Student: The target is a bacterial type-4 uracil-DNA glycosylase.

Target sequence: MDYWSARALLEWQAELGATEALCDAPVDRYALEQAAPKPKPGAAPAPPPKPKEADPAEVAQKAARGAASLPALRDALAAFDHCDLKRGARNLVFSDGQPGARVMIIGEAPGRDEDLQGKPFVGRAGQLLDRMLEAIGLSRAENVYITNVLPWRPPQNRDPLPAEIAMLTPFLERHVALAEPDILVLMGNISCQAVLGKRGITRLRGQWDQAWNKPVIPMFHPAYLLRQPAQKRLAWADLLELKARLGSLS

Starting binder sequence: SNRTEEELEQMRVNYFKEQIKIGKEILKTDSKKAKKRQAYILDAFLKFFEGAGFDENSDDPIIRKLSKEINALLKEIKKVLKELRSS

Predicted starting complex, target first:
């Protein structure tokens, strides 16, 4: 297999892996792709909401800015009605771990187990995340705070839409401000898109960046590592970078 | 700051060696709490690397050397873990 084919496969698998980590059952991508209509040639991006209604991103920004605490932010999300994901989800999945922890993990979206339990990262990918953190002496029980870009499970675990990410990013930015971490860890392409405005996790991982006045390190999503165990060598290097940076801040 | 592949591998190897050293030092103590905590960390290592595959026969001579070293360190981690749990 040539280098370019291997790179393309890894990038596609990283994106699929983030979605699959949030879904316990495989999605039949061939059937969905064949049934889905192709975008019309020359079609404009999705238009803004109805003329008489406020822009969902502006509503989200005002609601997020009005929240002065983590419980108030959770209530603002629970009251936010502009995201259709809310209608199909069983639970609002807000966070887990220790508010005020020095390390904050930002994943993509809840899967089946997260939606059922109301907690982020509790399925198979979440269990691997726990092993990754514990291997460098971190844990959600003691010194890590965890959330996702999306607080509601997408129907049938489809990929998040750009509009969904855009309207929920103001809540995520406020979440980071209220949690006051020293370091952000971005697990996969969706969190990188929301926080950094960048995609391409295979290129981005392990490279320190800045967002919202915080140092940021992108990493492979644990779901991708479940499907591509050989990539655990790179994930381990990224975990050691995190540990080294965390030690230097004291 | 772009670290070289060699620098990244050295960090990995150094961390494995450090955890083995910590485990051996804890074995010299009577602290059940410290032994339990270090055993938990070493077990998390082994579970994280389960299925990772360190190819000692890689075409890349750097990967071959690193794979041999990492596999040897993982064997030592298993030994220290067993001793921590039995003491």
């Amino acid at each position: 297999m040539d280098y370019w084919s291997a790179r393309a496969l890894l990038e596609w698998q990283a994106e699929l892996g983030a979605t699959e980590a949030l879904c316990d059952a495989p999605v039949d991508r061939y059937a969905l792709e064949q049934a889905a209509p192709k975008p019309k040639p020359g079609a404009a991006p999705a238009p803004p909401p109805k003329p008489k209604e406020a822009d969902p991103a502006e509503v989200a920004q005002k609601a997020a800015r009005g929240a002065a605490s983590l419980p108030a932010l959770r209530d603002a999300l629970a009251a936010f009605d502009h995201c259709d994901l809310k209608r199909g989800a069983r639970n609002l999945v807000f966070s887990d771990g220790q508010p005020g922890a020095r390390v904050m993990i930002i994943g993509e979206a809840p899967g089946r187990d997260e939606d059922l339990q109301g907690k982020p990262f509790v399925g198979r990918a979440g269990q691997l995340l726990d092993r990754m953190l514990e291997a460098i002496g971190l844990s959600r029980a003691e010194n890590v705070y965890i959330t996702n870009v999306l607080p509601w499970r997408p129907p049938q675990n489809r990929d998040p839409l750009p509009a969904e990410i855009a309207m929920l990013t103001p809540f995520l930015e406020r979440h980071v401000a209220l949690a006051e971490p020293d370091i952000l860890v971005l697990m996969g392409n969706i969190s990188c898109q929301a926080v950094l405005g960048k995609r391409g996790i295979t290129r981005l991982r392990g490279q320190w960046d800045q967002a919202w006045n915080k140092p940021v390190i992108p990493m492979f999503h644990p779901a991708y590592l479940l499907r591509q165990p050989a990539q655990k060598r790179l994930a381990w290097a990224d975990l050691l970078e995190l540990k080294a940076r965390l030690g230097s801040l004291s | 700051s772009n670290r070289t592949e060699e620098e990244l591998e050295q960090m990995r190897v150094n961390y494995f060696k450090e955890q083995i050293k910590i485990g051996k030092e804890i074995l010299k103590t009577d602290s059940k709490k410290a032994k339990k905590r270090q055993a938990y960390i070493l077990d998390a290592f082994l579970k994280f690397f389960e299925g990772a595959g360190f190819d000692e026969n890689s075409d890349d001579p750097i990967i071959r050397k690193l794979s041999k070293e990492i596999n040897a360190l993982l064997k030592e981690i298993k030994k220290v873990l067993k001793e921590l749990r039995s003491s």

Every structure and outcome here is a computed prediction that no measurement has checked.

What's the likely effect of the first trial, M11->L in the binder?

Tutor: A predicted loss in binding. M11, in the binder's first helix, rests against the target's L240, and with leucine there is no reliable predicted pose. Both side chains are hydrophobic, so the branched leucine may simply fit less well than the longer, flexible methionine.

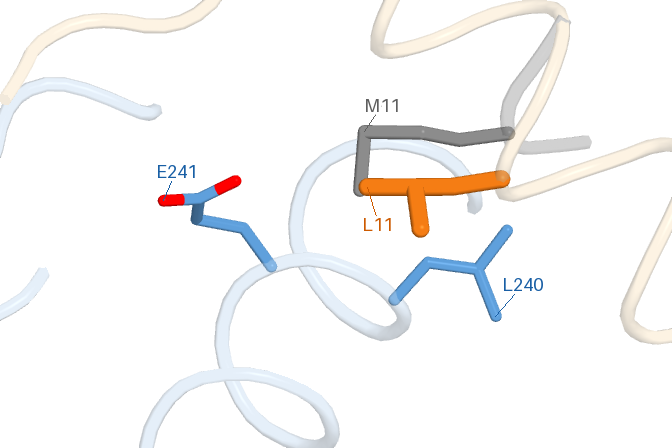
M11->L beside target L240 and E241, with the old side chain gray, the new one orange and target residues blue. Each close-up shows one of several predicted models, with close polar atoms joined by dashes; only those that persist from model to model count as bonds in the text.

Student: Is E9->Q a gain or a loss for binding, in your view?

Tutor: Seemingly a loss. E9, also in the first helix, forms a salt bridge with the target's R233. Glutamine keeps the length but drops the charge, and the variant's placement is uncertain. The charge may matter in this design because the binder's own positive R12 lies close to that target arginine.

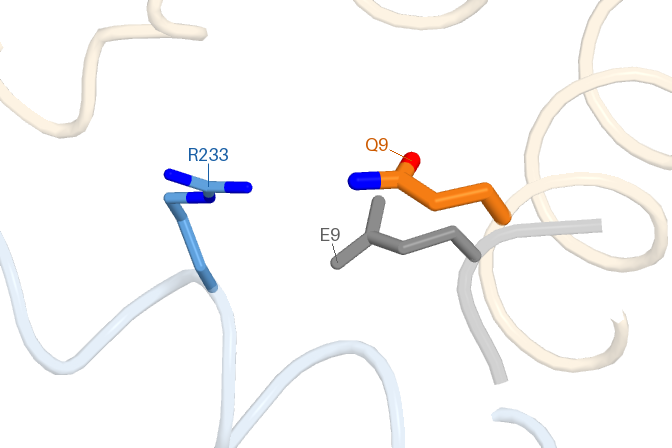
E9->Q beside target R233.

Student: Is E9->D bad news for binding?

Tutor: Yes, it's predicted to be. Aspartate keeps the negative charge but is one carbon shorter, so it may reach the target's R233 less easily. With no dependable pose for the variant, that remains an inference.

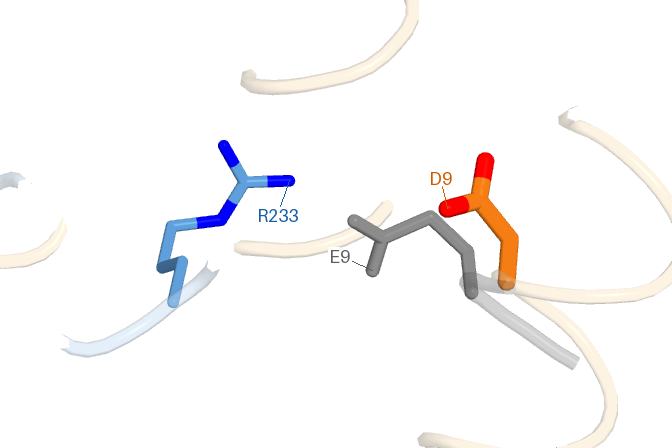
E9->D with target R233.

Student: Label I41->F as a gain, a loss or neutral for binding.

Tutor: A predicted loss. I41, in the binder's second helix, only grazes the target's E134 and A135. The phenylalanine variant cannot be placed with confidence; perhaps there is too little room for a rigid ring.

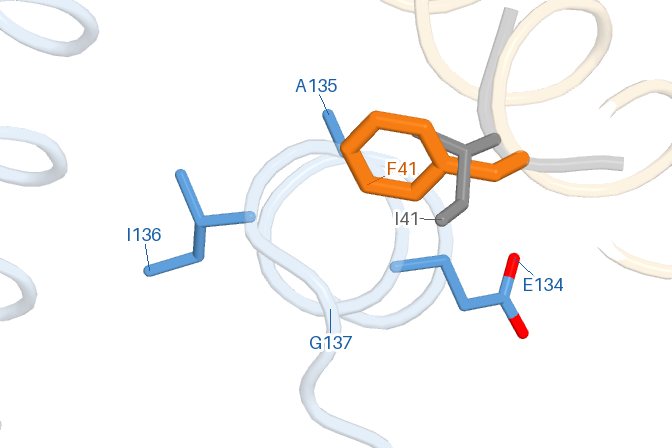
I41->F near target E134, A135, I136 and G137.

Student: What's the likely effect of L8->F?

Tutor: Binding is predicted to be weaker. L8, in the first helix, lies against the target's small A237. Phenylalanine is also hydrophobic, but its bulk may hinder a close approach. The variant has no trustworthy pose to confirm this.

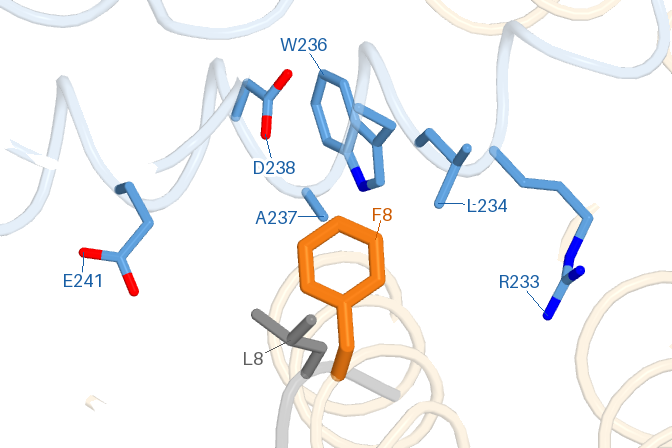
L8->F among target R233, L234, W236 and A237.

Student: Do you see F48->Q as a gain or a loss?

Tutor: Seemingly a large loss, so the starting design remains the running best. F48, in the second helix, nestles among the target's L128, M132, K232 and W236, and its backbone hydrogen-bonds to that lysine. No convincing pose emerges with glutamine, whose polar amide is presumably a poor replacement for a ring on this largely hydrophobic patch.

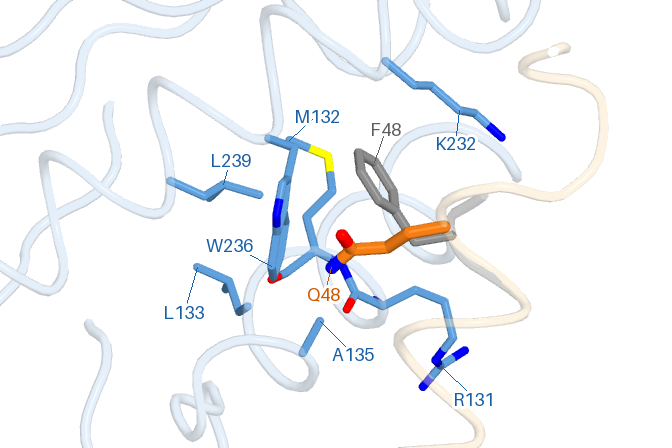
F48->Q among target M132, A135, K232 and W236.

Student: Is R12->I bad news for binding?

Tutor: No, it's very good news: a large predicted gain, and this becomes the running best. R12, in the first helix, touches the target's R233 and W236 and hydrogen-bonds to the backbone of R233, but it also brings two positive charges together. Isoleucine lies against R233 without a charge, and relief of that repulsion probably outweighs the lost hydrogen bond.

Other contacts shift too. The binder's L8 moves from target A237 to R233 and L234, while the binder's M11 picks up A237. Binder N2 loses its hydrogen bond to target Q207, and binder E5 its salt bridge to target R233.

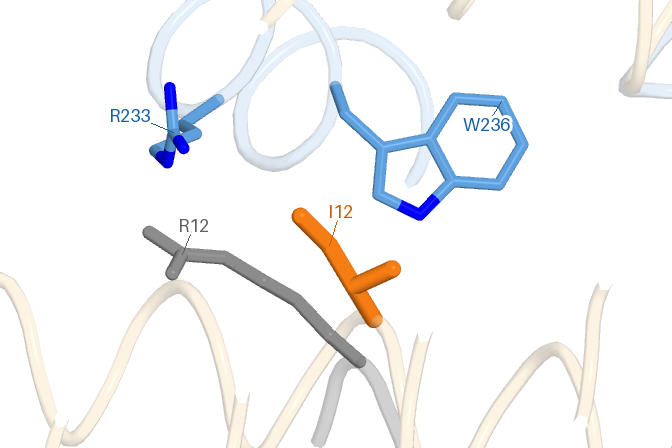
R12->I beside target R233 and W236.

Student: Label F54->Y against the running best: gain, loss or neutral?

Tutor: A large predicted loss, so phenylalanine stays. Either ring, in this binder loop, leans on the target's R233. With tyrosine, binder A52 loses its backbone hydrogen bond to that arginine, although binder E5, M11 and I12 gain contacts with target R233, L240 and W236, respectively. The added hydroxyl may unsettle the loop at a cost those contacts cannot repay.

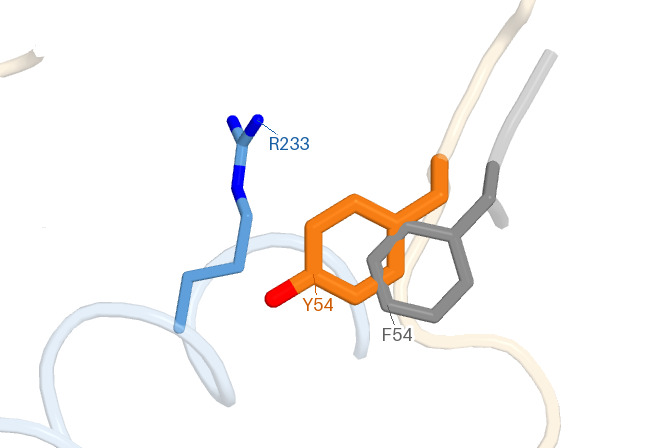
F54->Y beside target R233.

Student: What's the likely effect of R37->K?

Tutor: Likely no real change, and the substitution is not kept. R37, in the second helix, just brushes the target's E142, while lysine keeps the charge but makes no lasting contact. There seems to be little to lose here.

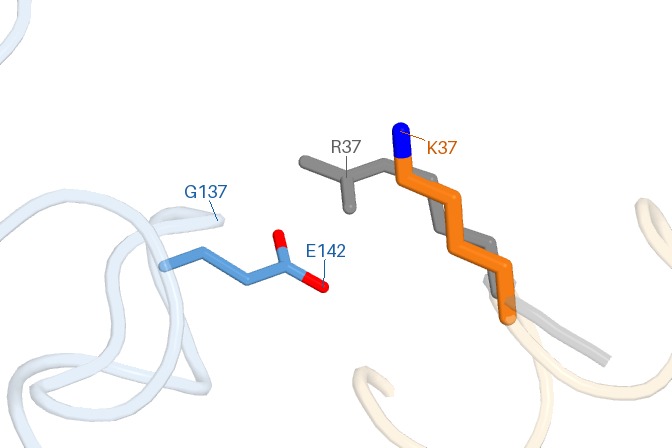
R37->K near target G137 and E142.

Student: In your view, is F45->L a gain or a loss?

Tutor: Seemingly a gain, and it joins R12->I in the running best. Both side chains reach from the second helix to the target's A135 and W236. The differences appear in the first helix: binder M11 regains target L240, and binder I12 moves from target R233 onto W236. The smaller leucine may let both helices settle more snugly around that tryptophan.

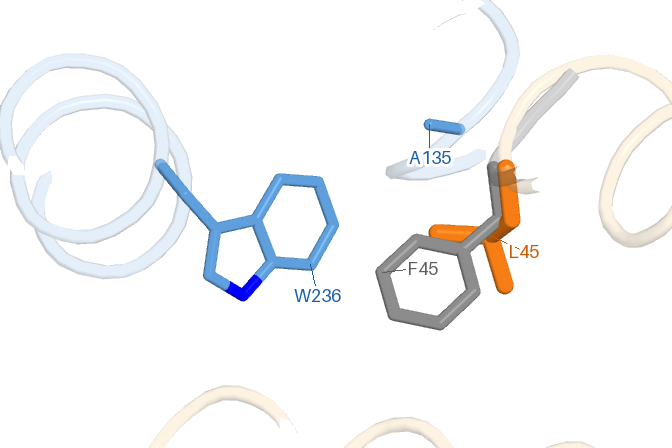
F45->L beside target A135 and W236.

Student: Is E5->D bad news for binding?

Tutor: No, the prediction is neither good nor bad, and E5 stays. In the running best this first-helix glutamate only skims the target's W4 and R233. The shorter aspartate holds no contact, which appears to cost little.

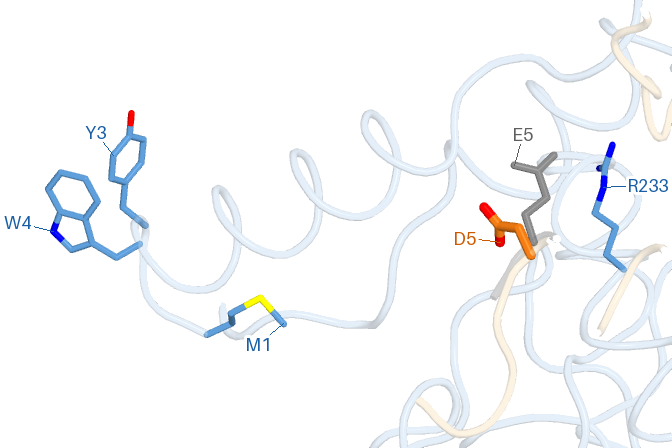
E5->D near target M1, Y3, W4 and R233.

Student: Label R3->E as a gain, a loss or neutral.

Tutor: Neutral, as modelled, so it is not carried forward. R3, in the binder's opening loop, hardly reaches the target's A237. Glutamate forms a salt bridge with target R205 but also sits near the negative target D238, and binder M11 loses touch with target L240. These effects may cancel.

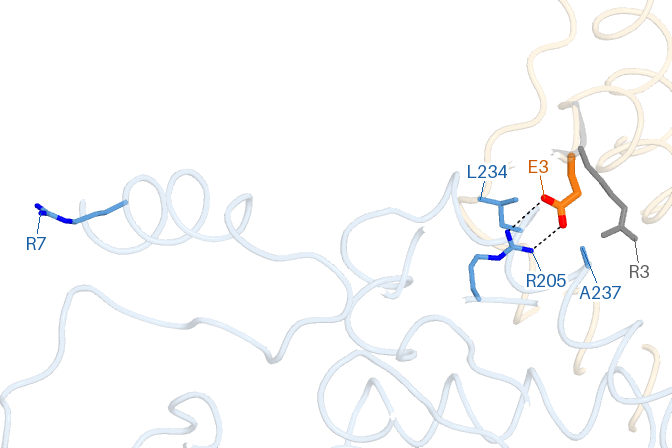
R3->E near target R7, R205, L234 and A237.

Student: What's the likely effect of T4->Q?

Tutor: Likely no real change, so T4 remains. This loop threonine has no consistent contact with the target. The longer glutamine just reaches the target's L234, apparently too lightly to matter.

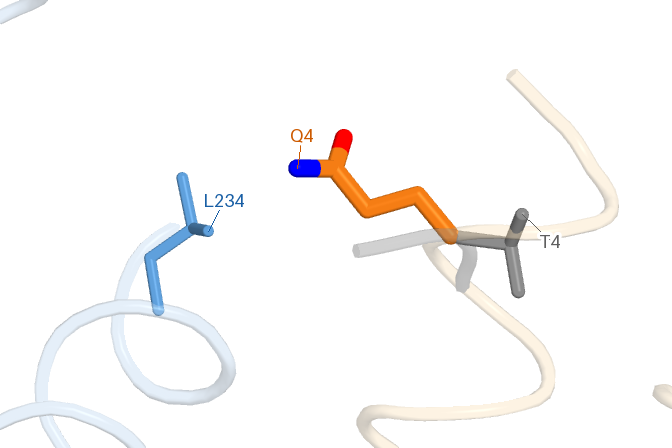
T4->Q beside target L234.

Student: Would you call N2->E a gain or a loss?

Tutor: Seemingly neither; a wash, and the running best is unchanged. At this tip of the binder, neither asparagine nor glutamate keeps hold of the target, so the added charge has no regular partner.

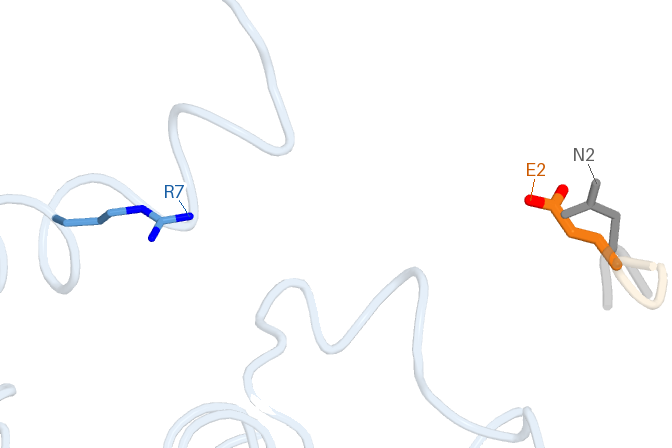
N2->E with target R7.

Student: Is E9->L bad news for binding?

Tutor: No, it's predicted to be neither good nor bad, and E9 stays. Leucine gives up the salt bridge with the target's R233 but rests against that residue, as binder I12 now does too. Arginine has a nonpolar stem, so packing may make up for the lost charge pairing. The earlier glutamine and aspartate substitutions sit in a binder that still has R12, where a well-placed negative charge may count for more. These trials cannot separate that explanation from the effect of leucine itself.

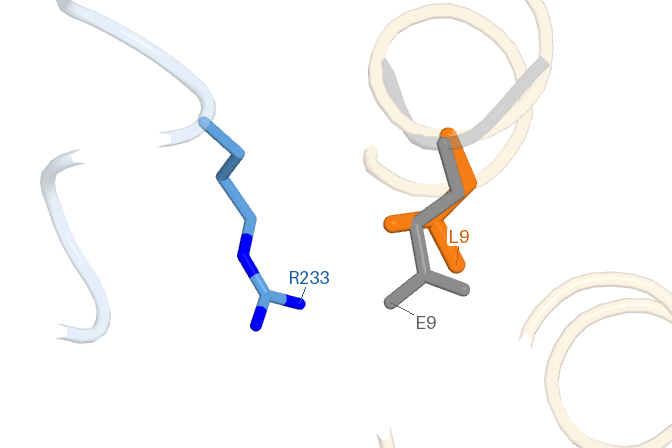
E9->L beside target R233.

Student: Label E5->Y as a gain, a loss or neutral.

Tutor: Neutral by prediction, and not kept. The glutamate's faint contact with the target's W4 and R233 disappears, and tyrosine finds no stable partner despite its size. As with aspartate, the position seems to contribute little.

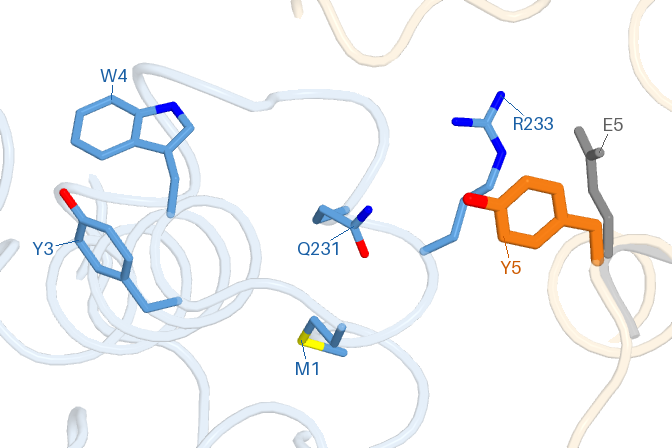
E5->Y near target Y3, W4, Q231 and R233.

Student: Which design is the best overall?

Tutor: The one carrying R12->I + F45->L. It is predicted to bind far better than the starting design, and its interface is modelled with confidence.

Final sequence: SNRTEEELEQMIVNYFKEQIKIGKEILKTDSKKAKKRQAYILDALLKFFEGAGFDENSDDPIIRKLSKEINALLKEIKKVLKELRSS

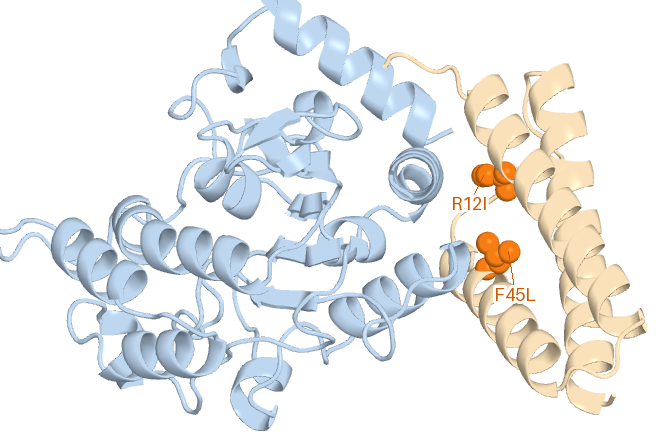
The whole final complex, with the target pale blue, the binder pale orange and the side chains of R12->I + F45->L as orange spheres.

Student: What does this target want from a binder?

Tutor: The predictions favor closely fitted hydrophobic side chains around the target's W236, supplied by binder I12, Y15, L45, F48 and F49. Position 12 does much better with isoleucine than arginine, 45 better with leucine than phenylalanine, and 48 much better with phenylalanine than glutamine. Binder L8 and M11 extend this surface over target L234, A237 and L240. Binder Y15 also hydrogen-bonds to the backbone of target A135, though no trial tests that tyrosine or F49.

The target's R233 is the other focus. It takes a salt bridge from binder E9, backbone hydrogen bonds from binder A52 and G53, and packing from binder F54. Leucine serves about as well at position 9 in the final design.

The predictions argue against a positive charge at binder position 12, phenylalanine at 8 or 41, leucine at 11 and especially tyrosine at 54. They also disfavor glutamine or aspartate at 9, at least while R12 is present. The substitutions tried at binder positions 2 to 5 and 37 make little predicted difference, so the priority appears to be shape and charge around the target's W236 and R233.